# Side-chain recognition between a nanobody and a DUF493 protein

The target is a DUF493 domain-containing protein from Cytophagales.

Target sequence: MKEKFNEAAFKERLEAQTSFPTLYPFKFIVPKKSLAELKALFPNRQLVFKDSSKGNYTSVSFQLMVPNSERILEVYRKAATVEGLIAL

Starting nanobody: QVQLQESGGGLVQAGGSLRLSCAASGSISSFSIFGWYRQAPGKEREFVAGISSGGGTGYADSVKGRFTISRDNAKNTVYLQMNSLKPEDTAVYYCAVGNAIFYPRGSFIEEAFRYWGQGTQVTVSS

Predicted structure:
């Protein structure tokens, strides 16, 4: 069972440290079996991949110009549907 | 930036207990996760236990039921209570912290941890 994401606390911290609009760096780590699922959520993104040293996970990064904190939350909500995903 | 200081290691007989502490200083996120890893001589560093900002925990199978991780947010300190110690628990124990916004319960991969302590030696004699 995935641990519940506290959006309100995250949004508050994000807005305290970020001026909008901004180029926001997303970084996710997924099990290799979940990589295709993650790719399907962001089909028009230039995703950067890096395999873990042990080969069981892949790091996935991209940047997105976002107008406000809610757009960032929308990306995290979408990403949270992916089995085994860690958001950094 | 974050600095980590482990303490509480030492020599203990099999069946005994130790409590490790890791004091964190610097800019620690409210979304921080803490972990304990260990490395025995000639072996790769391995996960021991992790704890999220929300209190969710995860343990390596080899320590489940014997070790308990906890955190004191007021002191920015994480603890590892180690009971029923075995000679195979002998290792240098490292504290680690990272800013994982969310993750699967019990999934504390090494790549999620950005800052690491210098380690504290735990030696369990038979």
């Amino acid at each position: 069972m995935k641990e519940k994401f506290n959006e309100a606390a995250f949004k508050e911290r994000l807005e305290a440290q970020t001026s909008f609009p901004t180029l926001y760096p997303f970084k996710f780590i997924v099990p290799k079996k979940s990589l295709a699922e993650l790719k399907a959520l962001f089909p028009n993104r230039q995703l950067v991949f890096k395999d873990s040293s042990k080969g069981n996970y892949t790091s996935v990064s991209f940047q997105l110009m976002v107008p406000n904190s809610e757009r960032i939350l929308e990306v995290y909500r979408k990403a949270a549907t992916v089995e085994g995903l860690i958001a950094l | 930036q974050v600095q980590l200081q482990e303490s509480g290691g030492g020599l203990v007989q099999a069946g005994g207990s130790l409590r490790l502490s890791c004091a964190a200083s610097g800019s620690i996120s409210s979304f921080s996760i803490f972990g304990w890893y260990r490395q025995a001589p000639g072996k790769e560093r391995e996960f021991v236990a992790g704890i999220s900002s929300g209190g969710g925990t995860g343990y390596a199978d080899s320590v489940k039921g014997r070790f308990t991780i906890s955190r004191d947010n007021a002191k920015n300190t994480v603890y590892l209570q180690m009971n029923s110690l075995k000679p195979e628990d002998t290792a240098v124990y490292y504290c680690a912290v990272g800013n994982a916004i969310f993750y699967p319960r019990g999934s504390f991969i090494e790549e999620a941890f950005r800052y690491w302590g210098q380690g504290t030696q735990v030696t369990v004699s038979s």

Numbering is sequential along each chain, without an antibody scheme. The site combines the target's N-terminal loop, helical residues including F10 and Y76, strand residues I29 and Y57, a loop bearing S52 and K54, and the tail from G84 to L88. The nanobody engages it mainly through CDR3, assisted by CDR1 and CDR2. All structures and binding effects are computed estimates, untested by experiment. Each variant modifies the working design, the best so far.

1. The F102I variant's predicted affinity stays about level with the starting design's. In CDR3, F102 lies against target F5, Y76, A80 and L85 and forms a backbone hydrogen bond with A87. Isoleucine instead touches target E3 and I86 in a shifted pose. Binder Y103 takes over A80 and L85, which may compensate. The substitution is not kept.

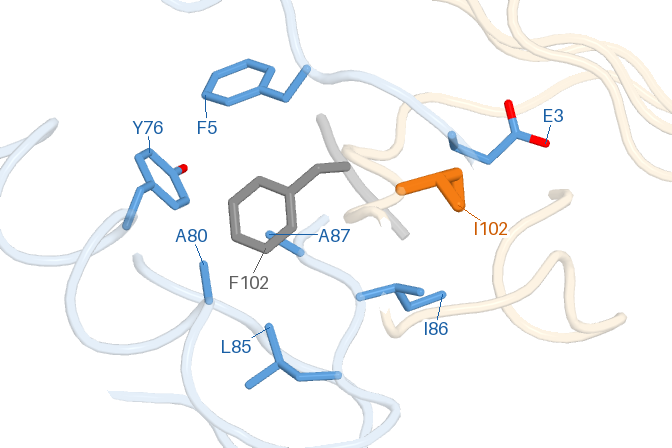
F102I near target F5, Y76, A80 and A87, with the old side chain gray, the new one orange and target residues blue. Only one of the repeated predictions is pictured each time, with dashes for its possible hydrogen bonds; a bond that most other predictions lack is treated as absent in the text.

2. Assuming the binder acquires P104I, the complex is expected to be less stable. This CDR3 proline rests on target G84 and I86, whereas the variant cannot be placed reliably. Proline restricts the backbone and may hold the loop in its binding shape.

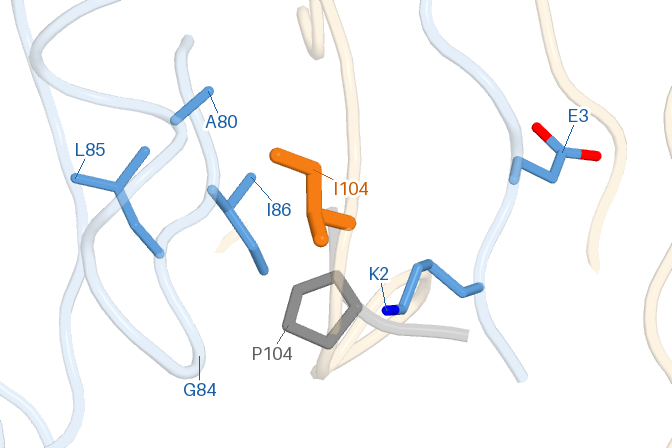
P104I beside target G84, L85 and I86.

3. Against the working design, A100I is predicted to make a poorer binder. A100 in CDR3 only grazes target I86, A87 and L88. With isoleucine, no dependable binding arrangement emerges, perhaps because a branched side chain crowds the approach to the tail.

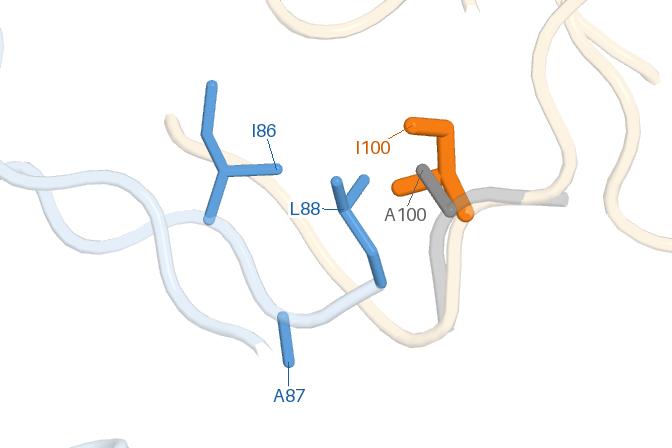
A100I beside target I86, A87 and L88.

4. The binder bearing N99L underperforms the working design in the models. N99 in CDR3 has only marginal contact with target A87 and L88, too little to explain why leucine leaves the pose uncertain.

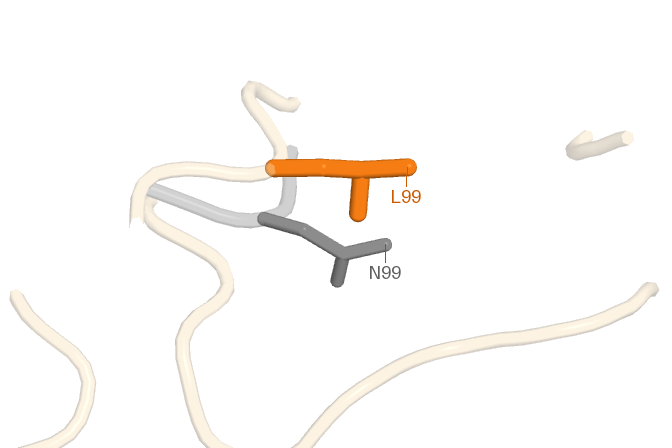
N99L, with no target residue close enough to be drawn.

5. When Y103E + R105M enter CDR3, predicted affinity falls. Y103 hydrogen-bonds to target E3 and leans on I86, while R105 brushes target M1, K2 and E3. The variant's placement is unresolved. Adding a negative charge and removing a positive one near E3 is plausibly unfavorable, but the two effects cannot be separated.

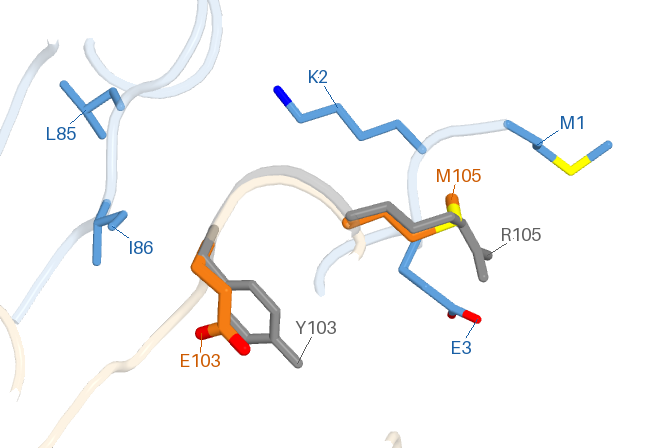
Y103E + R105M near target M1, K2, E3 and I86.

6. The P104Y variant is computed to bind less tightly than the working design. Trading proline's contacts with target G84 and I86 for a large aromatic side chain yields no reliable complex. Lost backbone restraint is again a possible cause.

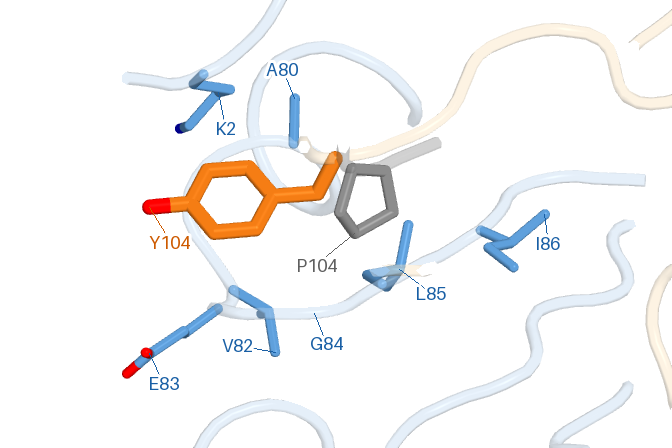
P104Y near target G84, L85 and I86.

7. The P104A variant's affinity probably sinks below the working design's. Even small alanine leaves the pose over target G84 and I86 in doubt. Bulk alone therefore seems an insufficient explanation at this position, which points to proline's ring.

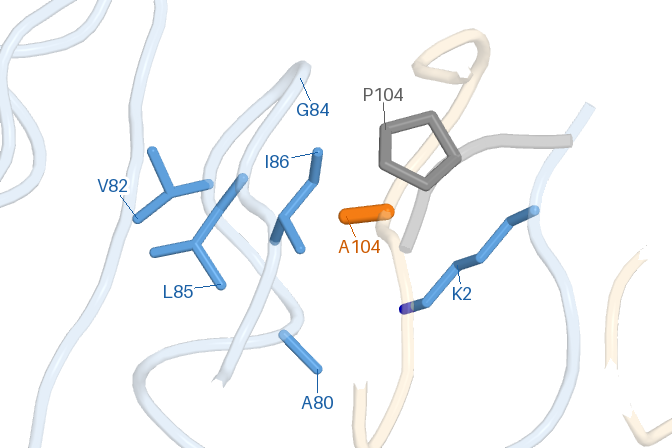
P104A near target G84, L85 and I86.

8. With E111V, the complex is expected to be much less stable. E111 in CDR3 sits against target S52, and the valine variant has no trustworthy pose. A carboxylate may suit this polar loop, which also carries K54, better than a hydrocarbon does.

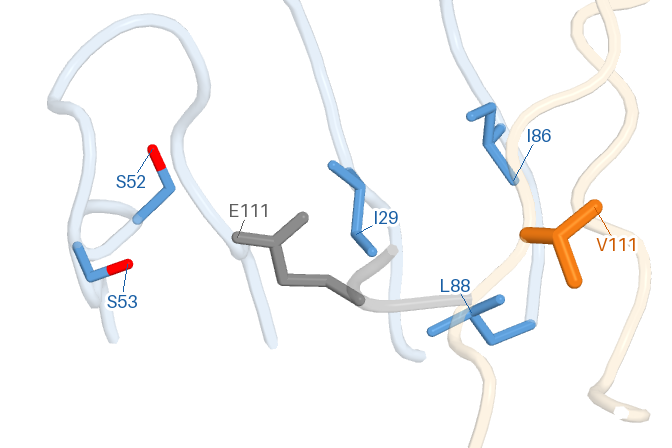
E111V, laid onto the earlier design's pose, near target I29, S52 and S53.

9. F31W + R105I is predicted to leave the nanobody a poorer binder. F31 in CDR1 fits against target A9, F10 and R13, and R105 skims the target's N-terminus. The variant is not convincingly positioned. The larger ring, the lost charge or both could be responsible.

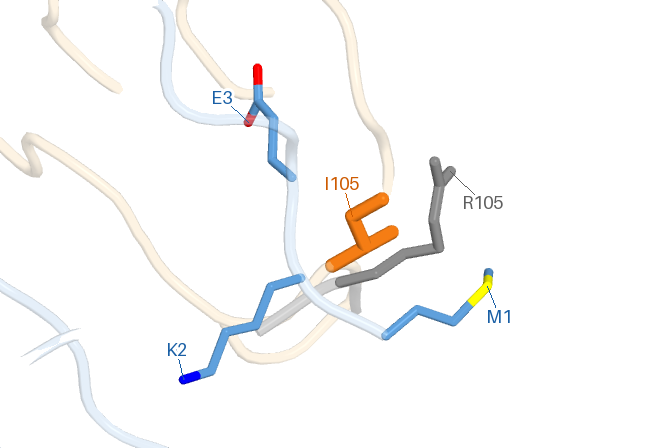
R105I beside target M1, K2 and E3.

10. The binder bearing Y103K outperforms the working design by a large predicted margin. Lysine retains tyrosine's contact with target I86, lies along E3, and forms both a salt bridge and a backbone hydrogen bond with that glutamate. This pairing of opposite charges likely outweighs the lost contact between binder I109 and target I29. Y103K joins the working design.

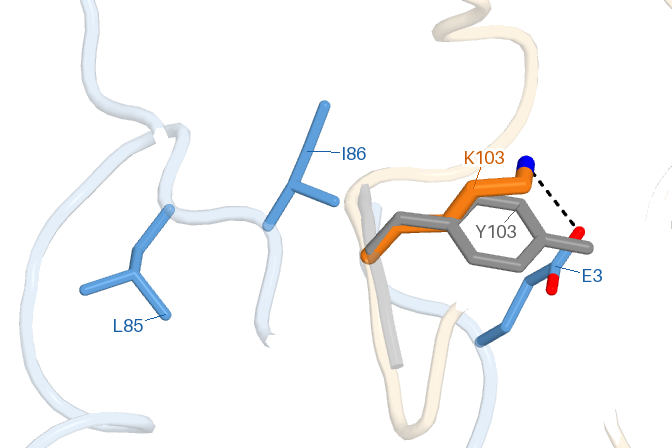
Y103K beside target E3, L85 and I86.

11. Introducing K103R + R114Q lowers the computed affinity. Arginine keeps the salt bridge and backbone bond to target E3 and the contact with I86, but no longer nestles against E3. In CDR3, R114 has no consistent target partner, and glutamine merely grazes L88. Binder F31 also loses target F10. This variant alone cannot apportion the decline.

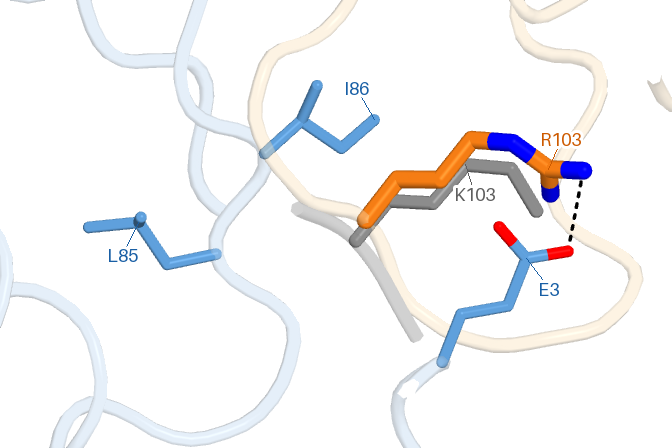
K103R beside target E3, L85 and I86.

12. The I101N variant is predicted to bind far less tightly than the working design. I101 in CDR3 sits among target F5, F10, Y76, A87 and L88, with a backbone hydrogen bond to A87. Asparagine gives no credible pose, probably because its polar amide is ill suited to these hydrophobic surroundings.

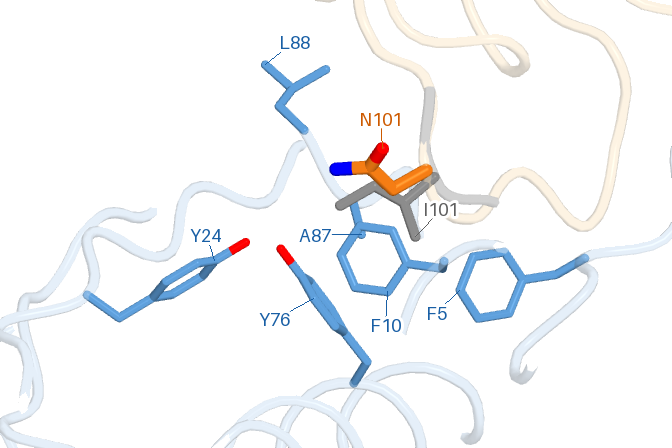
I101N among target F5, F10, Y76, A87 and L88.

13. The I101L variant's affinity probably rises above the working design's. Leucine preserves the same hydrophobic partners and the backbone bond to target A87, while binder F102 loses a contact with target A79. The contacts do not explain the gain, though leucine's different branching may fit better. I101L is carried forward.

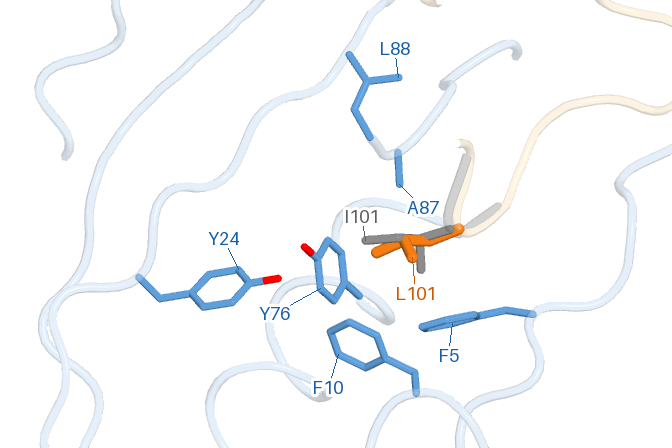
I101L among target F5, F10, Y76, A87 and L88.

14. Should the binder acquire F102D, the modeled complex becomes far less stable. The ring that covers target F5, Y76, A80 and L85 gives way to a short, charged side chain, and the pose becomes indeterminate. Since isoleucine was tolerated earlier, hydrophobic character seems more important than aromaticity.

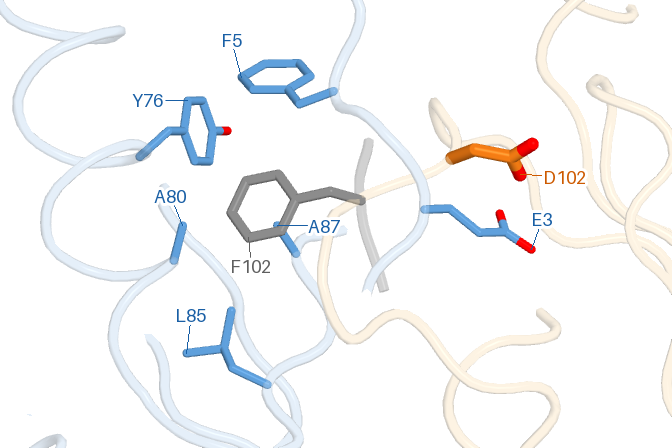
F102D, laid onto the earlier design's pose, near target F5, Y76, A80 and L85.

15. Against the working design, S30Y + E111D is predicted to make a better binder. In CDR1, S30 scarcely reaches target R13, whereas tyrosine lies on A9 and R13 and hydrogen-bonds to N6. Binder F31 gives up R13. Aspartate at 111 keeps contact with target S52 but loses glutamate's hydrogen bond to the S53 backbone, and binder E110 gains a salt bridge with target K54. Either substitution could account for the improvement, and both are kept.

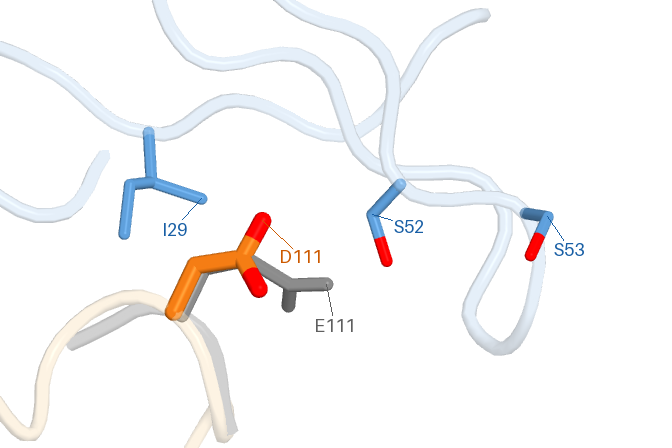
E111D near target I29, S52 and S53.

16. The binder bearing F31L underperforms the working design in the predictions. Phenylalanine reaches target A9 and F10, but leucine makes no lasting contact, and binder Y30 loses A9 too. The phenyl ring's size and flat shape appear to help seat CDR1 on the helix.

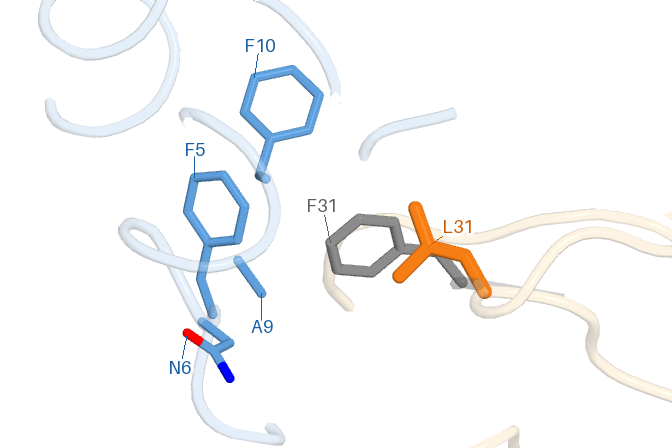
F31L near target F5, N6, A9 and F10.

17. When K103R is introduced alone, predicted affinity falls. As before, arginine retains the salt bridge, backbone bond and contact with target I86, yet loses close packing against E3. Charge alone seems insufficient, and lysine's slimmer end may fit better. K103 stays.

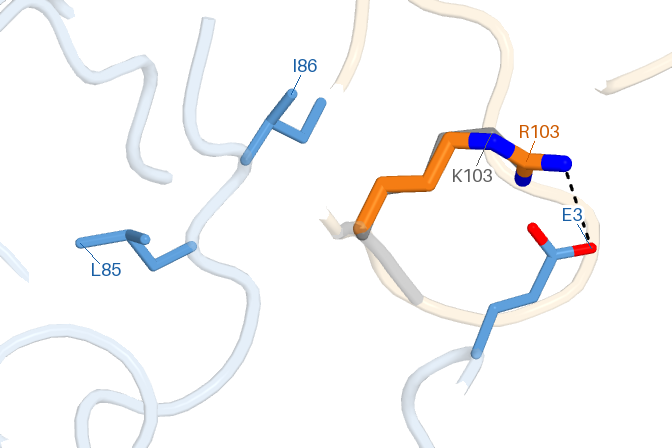
K103R beside target E3, L85 and I86.

The best design carries S30Y + I101L + Y103K + E111D. It has a confidently modeled interface and is predicted to bind far better than the starting nanobody.

Final sequence: QVQLQESGGGLVQAGGSLRLSCAASGSISYFSIFGWYRQAPGKEREFVAGISSGGGTGYADSVKGRFTISRDNAKNTVYLQMNSLKPEDTAVYYCAVGNALFKPRGSFIEDAFRYWGQGTQVTVSS

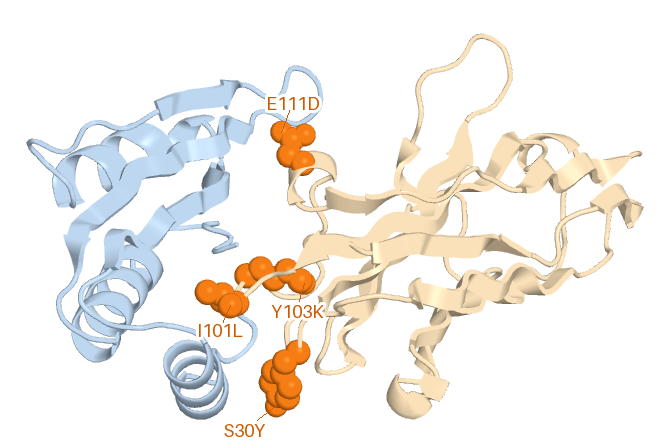
The final complex, with the target pale blue, the binder pale orange and side chains that differ from the start as orange spheres.

The predictions favor a hydrophobic CDR3 center flanked by complementary charges. Binder L101 and F102 cover the patch around target F5, F10 and Y76 and form backbone hydrogen bonds with A87. Leucine is preferred at 101, while 102 tolerates isoleucine in a shifted pose. Lysine at 103, paired with target E3, gives the clearest predicted gain, and proline is favored at 104. Around this center, binder R105 meets the target's N-terminus, I109 rests on target Y57 and I86, and acidic residues at 110 and 111 face the loop bearing target S52 and K54. In CDR1, Y30 and F31 cover the helix, although tyrosine's benefit is seen only together with D111.

The models disfavor asparagine at binder position 101, aspartate at 102 and valine at 111 most strongly. They also argue against arginine at 103, replacing P104, leucine at 31 or 99, and isoleucine at 100.